# Nanobody variants against a Prochlorococcus DUF1499 protein

The target is a DUF1499 domain-containing protein from Prochlorococcus.

Target sequence: MALDSSGNLSDCLIKTNCIRVEWSFSNLNESFDALVNIASSLPRVTKIESNQNYWHGVVRSFVFRFPDDLEILKIPSKKIIQVKSASRIGVGDLGVNQKRIKDLYSELQKSI

Starting nanobody, numbered sequentially rather than by an antibody scheme: QVQLVETGGGLVQPGGSLRLSCTASGFLFEFNNMYWVRQAPGKGLEWLSEIRWHDDSTSYADSVKGRFTISRDNAKNTLYLQMNSLQPDDTAVYFCAKGRATDISGLEGINYWGQGTQVTVSS

In silico complex, binder last:
């Protein structure tokens, strides 16, 4: 779990291969559970850790199996969910992490 | 650091038009809902309009619907408000604001504000 001292997902170190967003929802628990279900169903994902407020998986690309960390954090006191998608290697990601975040949000909108 | 800088305010005659701009930096502009809010002299904040990040869908307060148009240019990190048919009641400080993706309407979604730009509608 890569939380900073304020209890947030840590900031992106390399902005060209990492994205971190915050989302607010009227039903936070339902939205978190749905998002975790969607993330767990991604192709080539391995779960690393999960609990009531946190989920972490590694998603690997189809051809070269490059690992991206995907983290989802529910912060009930702020009524937000933070989502971070970051490549473990390299300095670029060909837009993969941004696309993943857009796709996750779109799937979440369909399910809630 | 998040920065939102409004420009384009000024004095305009009743019935006139203005276009406000808001230049954003310090955050992923394309991944945030954007808002226009105003405050008339001696009044509270009035939410005016929202443009949502994921599909560019828009919403307007009844007081400005049909007269004001929100838009954004993600390549320039710029939010716009086209204001037509301006009346003295539209005199206010106009604020650009940003928020998270949210299904919560109104001011609750906003987490950062610009400094505002004055719009005065007067003969």
């Amino acid at each position: 779990m890569a939380l900073d001292s304020s209890g947030n997902l840590s900031d992106c170190l390399i902005k060209t291969n990492c994205i971190r967003v915050e989302w607010s929802f009227s039903n936070l628990n339902e939205s978190f559970d749905a998002l975790v279900n969607i993330a767990s169903s991604l192709p080539r994902v391995t779960k690393i850790e999960s609990n009531q407020n946190y989920w972490h998986g590694v998603v690997r690309s189809f051809v070269f199996r490059f690992p991206d960390d995907l983290e989802i954090l529910k912060i009930p006191s702020k009524k937000i969910i933070q989502v971070k998608s970051a490549s473990r290697i390299g300095v670029g990601d060909l837009g993969v992490n941004q696309k993943r975040i857009k796709d996750l949000y779109s799937e979440l909108q369909k399910s809630i | 650091q998040v920065q939102l800088v409004e420009t384009g305010g000024g004095l305009v005659q009743p019935g006139g038009s203005l276009r406000l701009s808001c230049t954003a930096s310090g955050f992923l502009f394309e991944f945030n809902n954007m808002y226009w809010v105003r405050q008339a002299p001696g009044k509270g904040l009035e939410w005016l309009s929202e443009i949502r990040w994921h599909d560019d869908s828009t919403s307007y307060a009844d007081s400005v619907k049909g007269r004001f148009t929100i838009s954004r240019d993600n390549a320039k990190n710029t939010l716009y408000l086209q204001m037509n048919s301006l009346q003295p009641d539209d005199t206010a400080v106009y604020f650009c604001a940003k928020g998270r993706a949210t299904d919560i309407s109104g001011l609750e979604g906003i987490n950062y504000w610009g400094q505002g730009t004055q719009v005065t509608v007067s003969s």

All structures and binding effects here are computed, not measured.

## CDR1 and the target helix

The first variant combines Glu30Lys and Phe31Tyr in the binder's CDR1. Glu30 forms a salt bridge with target Lys102, while Phe31 rests against target Ile19 and Val21 on a strand and Gln98, Ile101 and Lys102 on a helix. Computed for the pair: much weaker binding, so the starting design stays. No reliable bound structure emerges. Lys30 could repel the target lysine, and the tyrosine hydroxyl may suit the greasy patch poorly, but these effects cannot be separated.

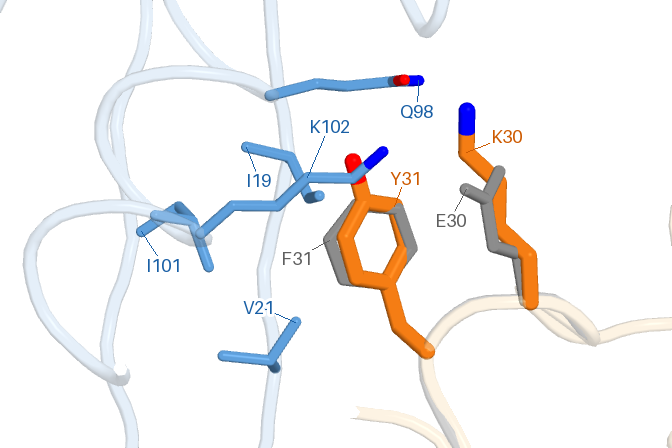
Glu30Lys and Phe31Tyr laid onto the earlier pose, with old side chains gray, new ones orange, and target Ile19, Val21, Gln98, Ile101 and Lys102 blue. The close-ups each come from a single predicted structure, whose polar contacts are dashed; the discussion ignores those that don't recur across predictions.

Phe31Gly removes the ring that spans that strand and helix. Placed in the starting design, it shifts predicted binding very unfavorably and is dropped. The binder has no convincing placement, probably because glycine leaves the hydrophobic patch uncovered.

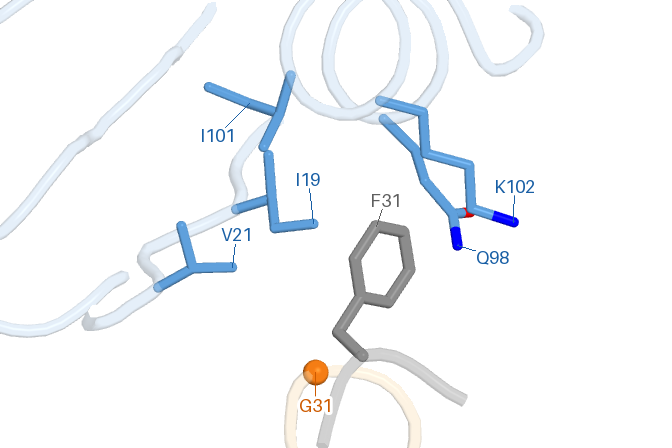
Phe31Gly beside target Ile19, Val21, Gln98, Ile101 and Lys102.

## CDR3 and CDR1 around the target strand

Ala101Lys changes a CDR3 residue that touches target Trp23 and Tyr105 and makes a backbone-to-backbone hydrogen bond with target Ser24. The substitution is predicted to weaken binding greatly and is not kept. With no trustworthy pose, I can only infer that a long, charged side chain fits badly where the backbones come so close.

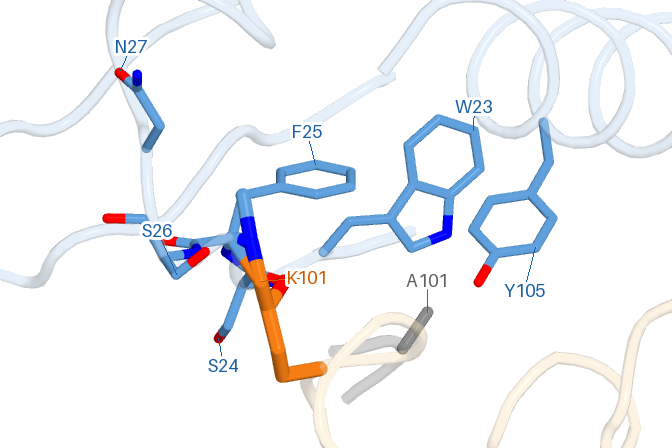
Ala101Lys with target Trp23, Ser24, Phe25 and Tyr105.

Ala101Val puts a branched hydrophobic group in place of the same methyl beside target Trp23 and Tyr105. Computed for this variant: far weaker binding, so alanine stays. The bound arrangement is again uncertain. Since valine is uncharged, bulk looks like the problem it shares with lysine.

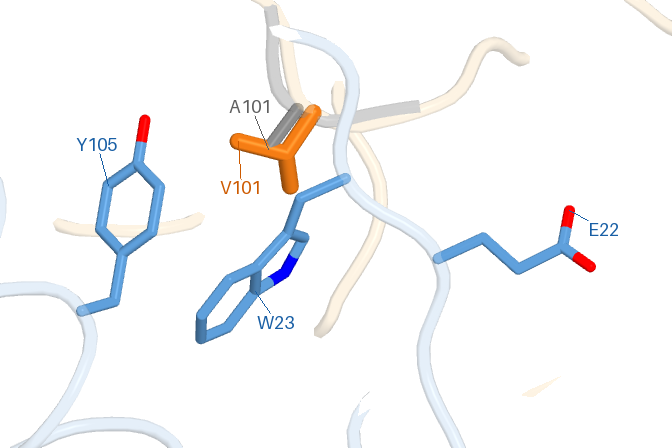
Ala101Val with target Glu22, Trp23 and Tyr105.

Next, Phe31Ser is paired with Arg100Met. Phe31 covers the patch around target Ile19 and Val21, while Arg100 in CDR3 lies against target Glu22, Trp23 and Ile80 and forms a salt bridge with the glutamate. In the best design so far, the pair shifts modelled binding unfavorably and is set aside. No dependable pose results. Losing either the aromatic packing or the charge pair could contribute.

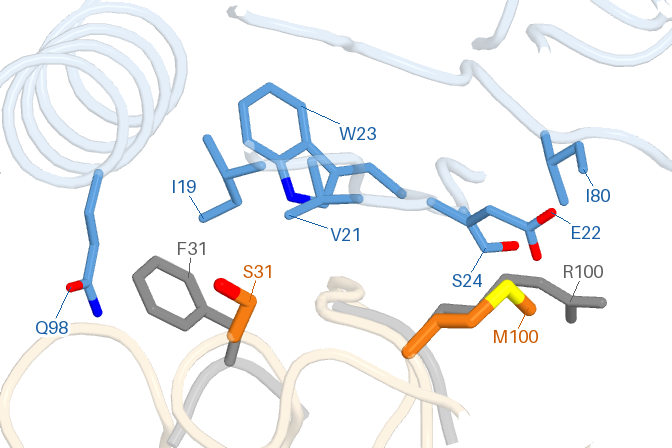
Phe31Ser and Arg100Met with target Ile19, Val21, Glu22, Trp23 and Ile80.

Phe31Val with Ala101Trp shrinks the side chain on the hydrophobic patch and enlarges the one against target Trp23 and Tyr105. Together they are expected to weaken binding severely, and neither is retained. The new contacts are uncertain, though the single substitutions at these positions suggest that both changes could be costly.

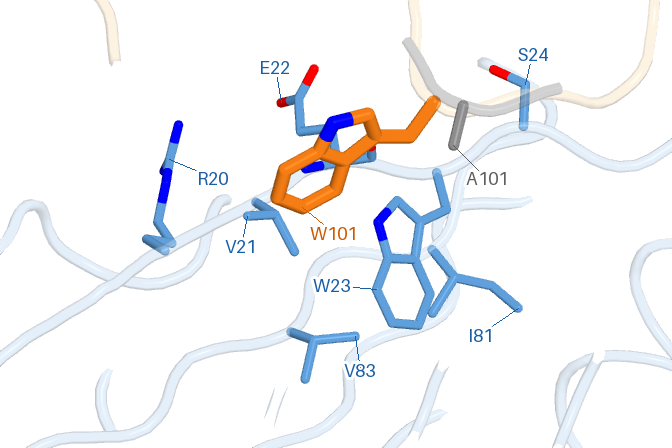
Ala101Trp laid onto the earlier pose, beside target Val21, Glu22, Trp23 and Ser24.

Asp103Phe and Asn111Ser both lie in CDR3. Asp103 leans on target Phe25 and hydrogen bonds to the backbone and side chain of target Ser26, whereas Asn111 has no consistent target contact. Computed for the combination: much weaker binding, leaving the starting design in place. The complex cannot be modelled with confidence. I suspect position 103, since a phenyl ring cannot make those hydrogen bonds, but Asn111Ser could also affect the loop's shape.

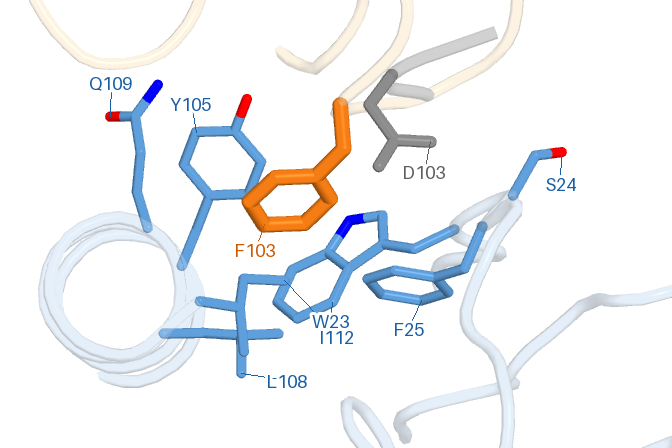
Asp103Phe with target Trp23, Ser24, Phe25, Tyr105 and Gln109.

Arg100Asn puts a short, neutral amide in place of the arginine that pairs with target Glu22 and touches target Trp23 and Ile80. It shifts predicted binding favorably, and this variant becomes the best design so far. Asn100 still contacts target Glu22 and Trp23, gives up the salt bridge and the Ile80 contact, and gains a hydrogen bond to target Ser24. A compact, well-placed polar group may be worth more here than a charge pair on a long, flexible side chain.

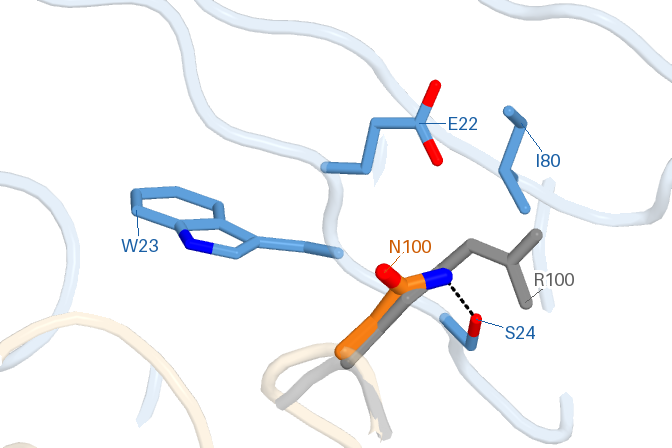
Arg100Asn with target Glu22, Trp23, Ser24 and Ile80.

With Asn100 carried forward, Ala101Leu replaces an alanine that now only grazes target Ser24 and Tyr105. Leucine is predicted to weaken binding sharply and is discarded. No clear pose is available, but the result fits the steric explanation: a residue with light contacts does not necessarily have room to grow.

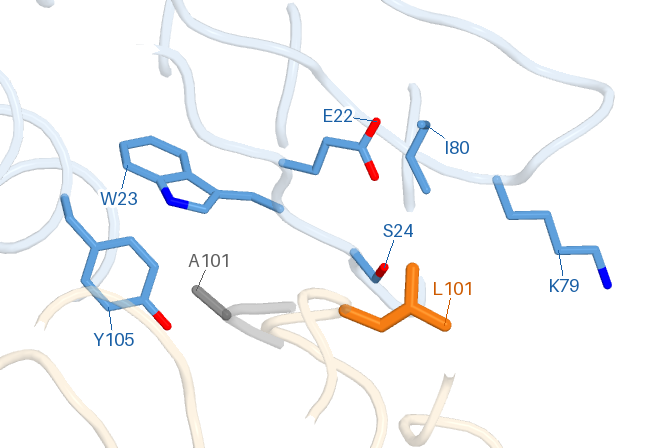
Ala101Leu laid onto the earlier pose, near target Glu22, Trp23, Ser24 and Tyr105.

Glu30Asp with Ala101Gly shortens the acid paired with target Lys102 and removes the methyl near target Ser24 and Tyr105. Computed for these two: tighter binding, and both are carried forward. Asp30 has no persistent target contact, and Gly101 only brushes the residues that alanine did. Those contacts do not explain the gain. Glycine may let CDR3 settle more comfortably against the strand, but neither substitution is tested alone.

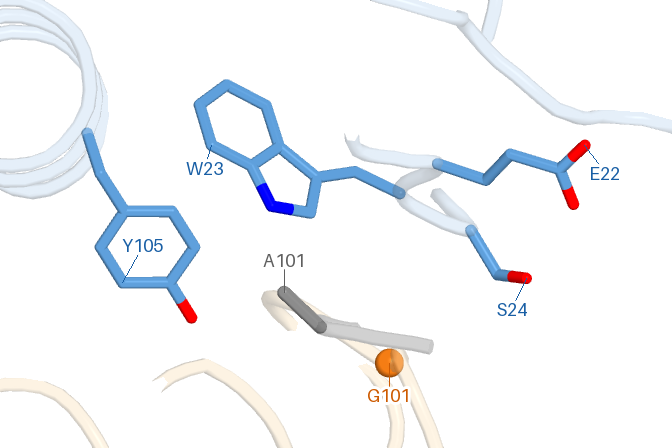
Ala101Gly with target Glu22, Trp23, Ser24 and Tyr105.

## CDR3 at the target loop

Asp103Ser changes a residue that now sits against target Ser26 and hydrogen bonds to its backbone and side chain. In the best design so far, it causes a large unfavorable shift in predicted binding, so aspartate stays. Ser103 makes only glancing contact with target Ser24, Phe25, Tyr105 and Gln109.

The change also spreads along CDR3. Thr102 gains packing against target Ser24, but both it and Asn100 lose their backbone hydrogen bonds to that residue, and Asn100 loses its bond to the backbone of target Glu22. The carboxylate seems to hold this whole stretch in register, which a shorter, neutral serine may be unable to do.

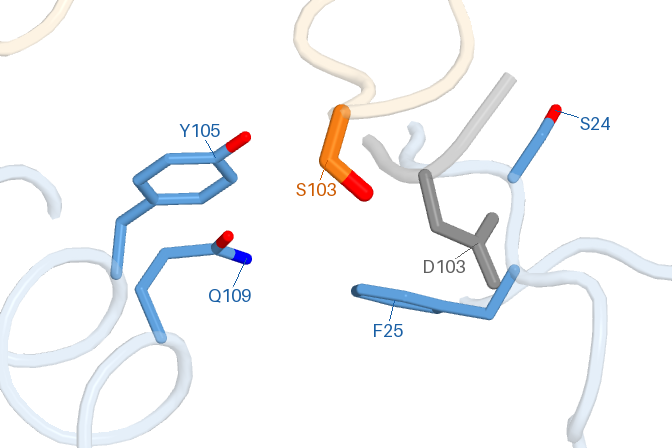
Asp103Ser, with the old binder laid onto the new pose, near target Ser24, Phe25, Tyr105 and Gln109.

Ile104Thr alters the next binder residue, which lies across target Ser24, Phe25 and Ser26. It weakens modelled binding greatly and is not adopted. Thr104 makes no lasting target contact, while Thr102 loses its packing against target Trp23 and Asp103 its packing against target Ser26. Threonine keeps the branched shape but offers less nonpolar surface, apparently too little to hold this end of CDR3 down.

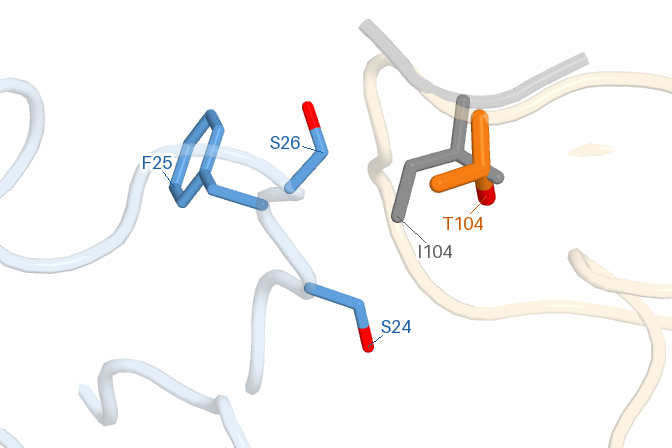
Ile104Thr with target Ser24, Phe25 and Ser26.

## CDR2 and CDR3 around target Trp23

Asn100His replaces an asparagine that now contacts target Glu22, hydrogen bonds to its backbone, and bonds to both the backbone and side chain of target Ser24. Computed for histidine: far weaker binding, so Asn100 remains. His100 only skims those two residues. Thr102 gains packing on target Ser24 but loses its backbone pairing there, along with its contacts to target Phe25 and Tyr105. The larger ring, although polar, probably cannot reproduce the amide's hydrogen-bond geometry.

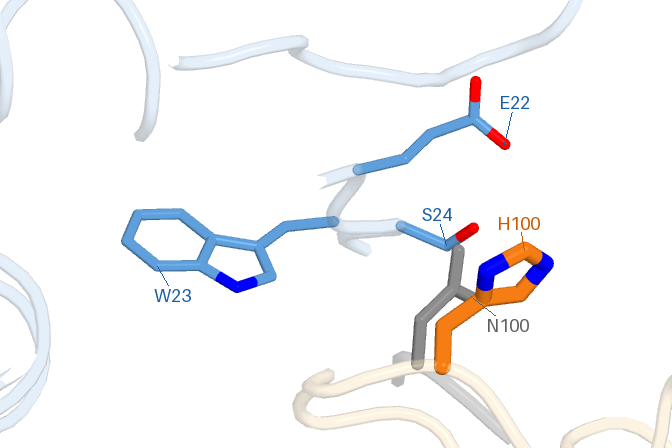
Asn100His with target Glu22, Trp23 and Ser24.

In CDR2, Trp53Thr replaces an indole nestled against target Trp23, Lys102 and Tyr105. Introduced into the best design so far, it shifts expected binding very unfavorably and is dropped. No credible pose emerges. Threonine is presumably too small to bridge the strand and helix as the broad aromatic ring does.

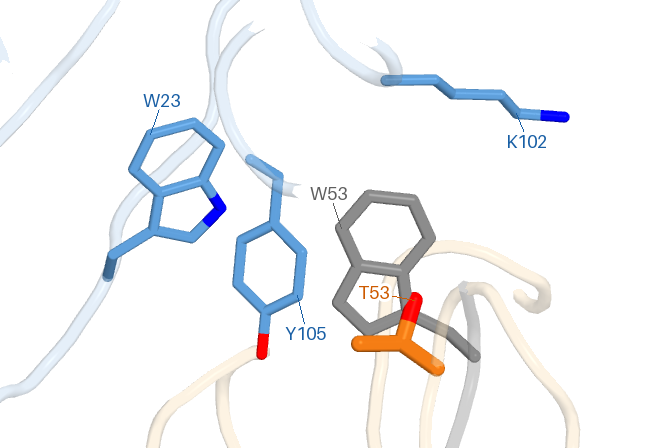
Trp53Thr with target Trp23, Lys102 and Tyr105.

Asn100Gly removes the amide side chain beside target Glu22 and Ser24. It is predicted to weaken binding by a wide margin, so asparagine is kept. The binder's placement is uncertain, but together with the histidine result this suggests that position 100 needs specific hydrogen bonds as well as modest size.

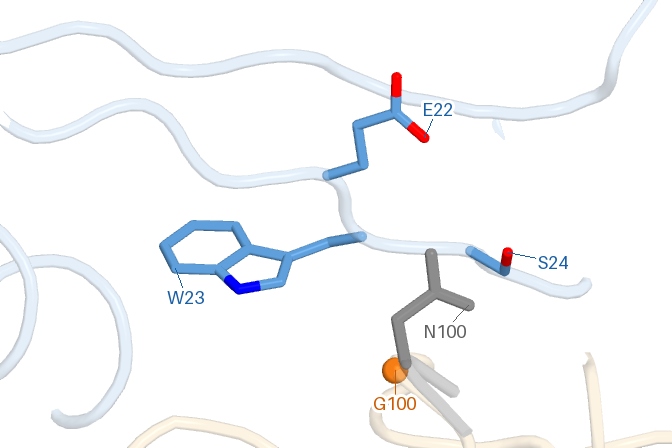
Asn100Gly with target Glu22, Trp23 and Ser24.

Thr102Gly strips the side chain from a CDR3 residue that touches target Trp23, Phe25 and Tyr105 and hydrogen bonds to the backbone of target Ser24. Computed for this substitution: much tighter binding, making it the best design so far. Gly102 itself only lightly meets target Glu22 through Phe25 and Tyr105.

Its neighbors, however, rearrange. Gly101 gains a backbone-to-backbone hydrogen bond with target Glu22, and Asn100 gains packing against target Ser24 and a side-chain bond to that residue's backbone. In exchange, Asn100 loses its bond to the Glu22 backbone and its own backbone pairing with Ser24, and Asp103 loses its bond to the side chain of target Ser26. This trade is not obviously favorable from the contacts alone. My inference is that adjacent glycines let CDR3 follow the target strand with less strain.

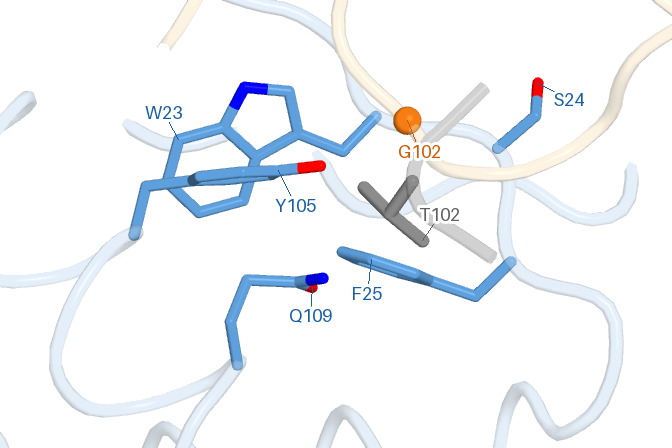
Thr102Gly with target Trp23, Ser24, Phe25, Tyr105 and Gln109.

With Gly102 in place, Gly101Lys is combined with Asp103Leu. Gly101 hydrogen bonds through its backbone to target Glu22 and Tyr105, while Asp103 touches target Phe25 and bonds to the backbones of target Ser24 and Ser26. The pair shifts predicted binding very unfavorably and is not kept. Its contacts cannot be assigned reliably. Crowding at binder position 101 and loss of the carboxylate at 103 would each agree with earlier variants.

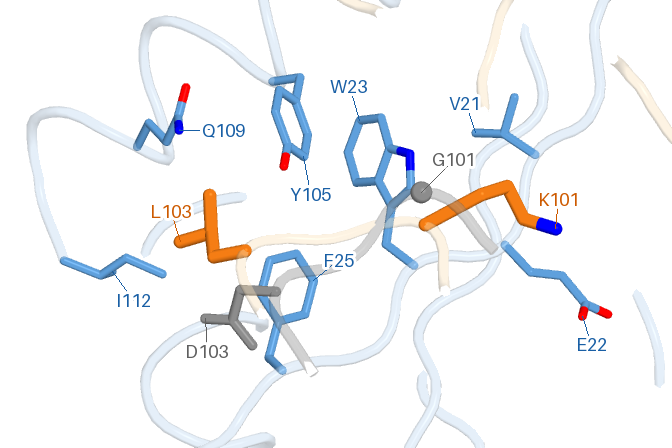
Gly101Lys and Asp103Leu with target Glu22, Trp23, Phe25 and Tyr105.

## The whole interface

The best design overall carries Glu30Asp, Arg100Asn, Ala101Gly and Thr102Gly. It is predicted to bind far better than the start, with a confidently modelled interface.

Final sequence: QVQLVETGGGLVQPGGSLRLSCTASGFLFDFNNMYWVRQAPGKGLEWLSEIRWHDDSTSYADSVKGRFTISRDNAKNTLYLQMNSLQPDDTAVYFCAKGNGGDISGLEGINYWGQGTQVTVSS

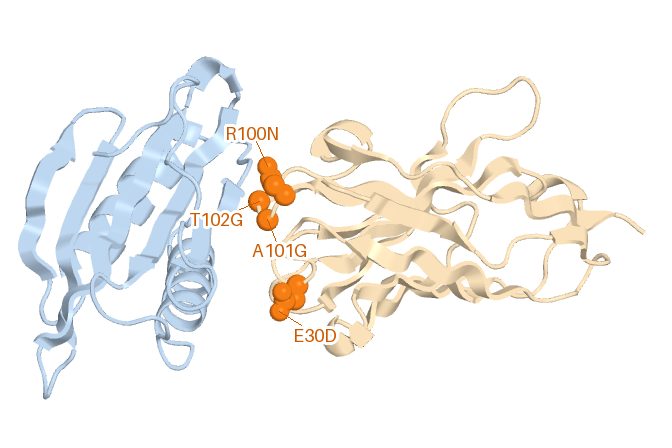
The final complex, with the target pale blue, the binder pale orange and the side chains that differ from the start as orange spheres.

The predictions favor large aromatic side chains where the binder spans the target's strand and helix: Phe31 on the patch around target Ile19, Val21 and Ile101, and Trp53 against target Trp23, Lys102 and Tyr105. In the final model, binder Leu28 also touches target Ile19, and His54 contacts target Tyr105 and hydrogen bonds to target Ser106, though neither binder position is varied. The salt bridges from binder positions 30 and 100 appear dispensable.

In CDR3, the predictions favor a slim loop that hydrogen bonds along the target backbone from Glu22 to Ser26. That means a compact amide at binder position 100, glycines at 101 and 102, aspartate at 103 and a hydrophobic isoleucine at 104, with the caveat that the gain from Gly101 is seen only alongside Asp30. They argue against shrinking the aromatic anchors, putting anything larger than alanine at 101, giving up the hydrogen bonds of Asn100 or Asp103, or making 104 smaller and more polar.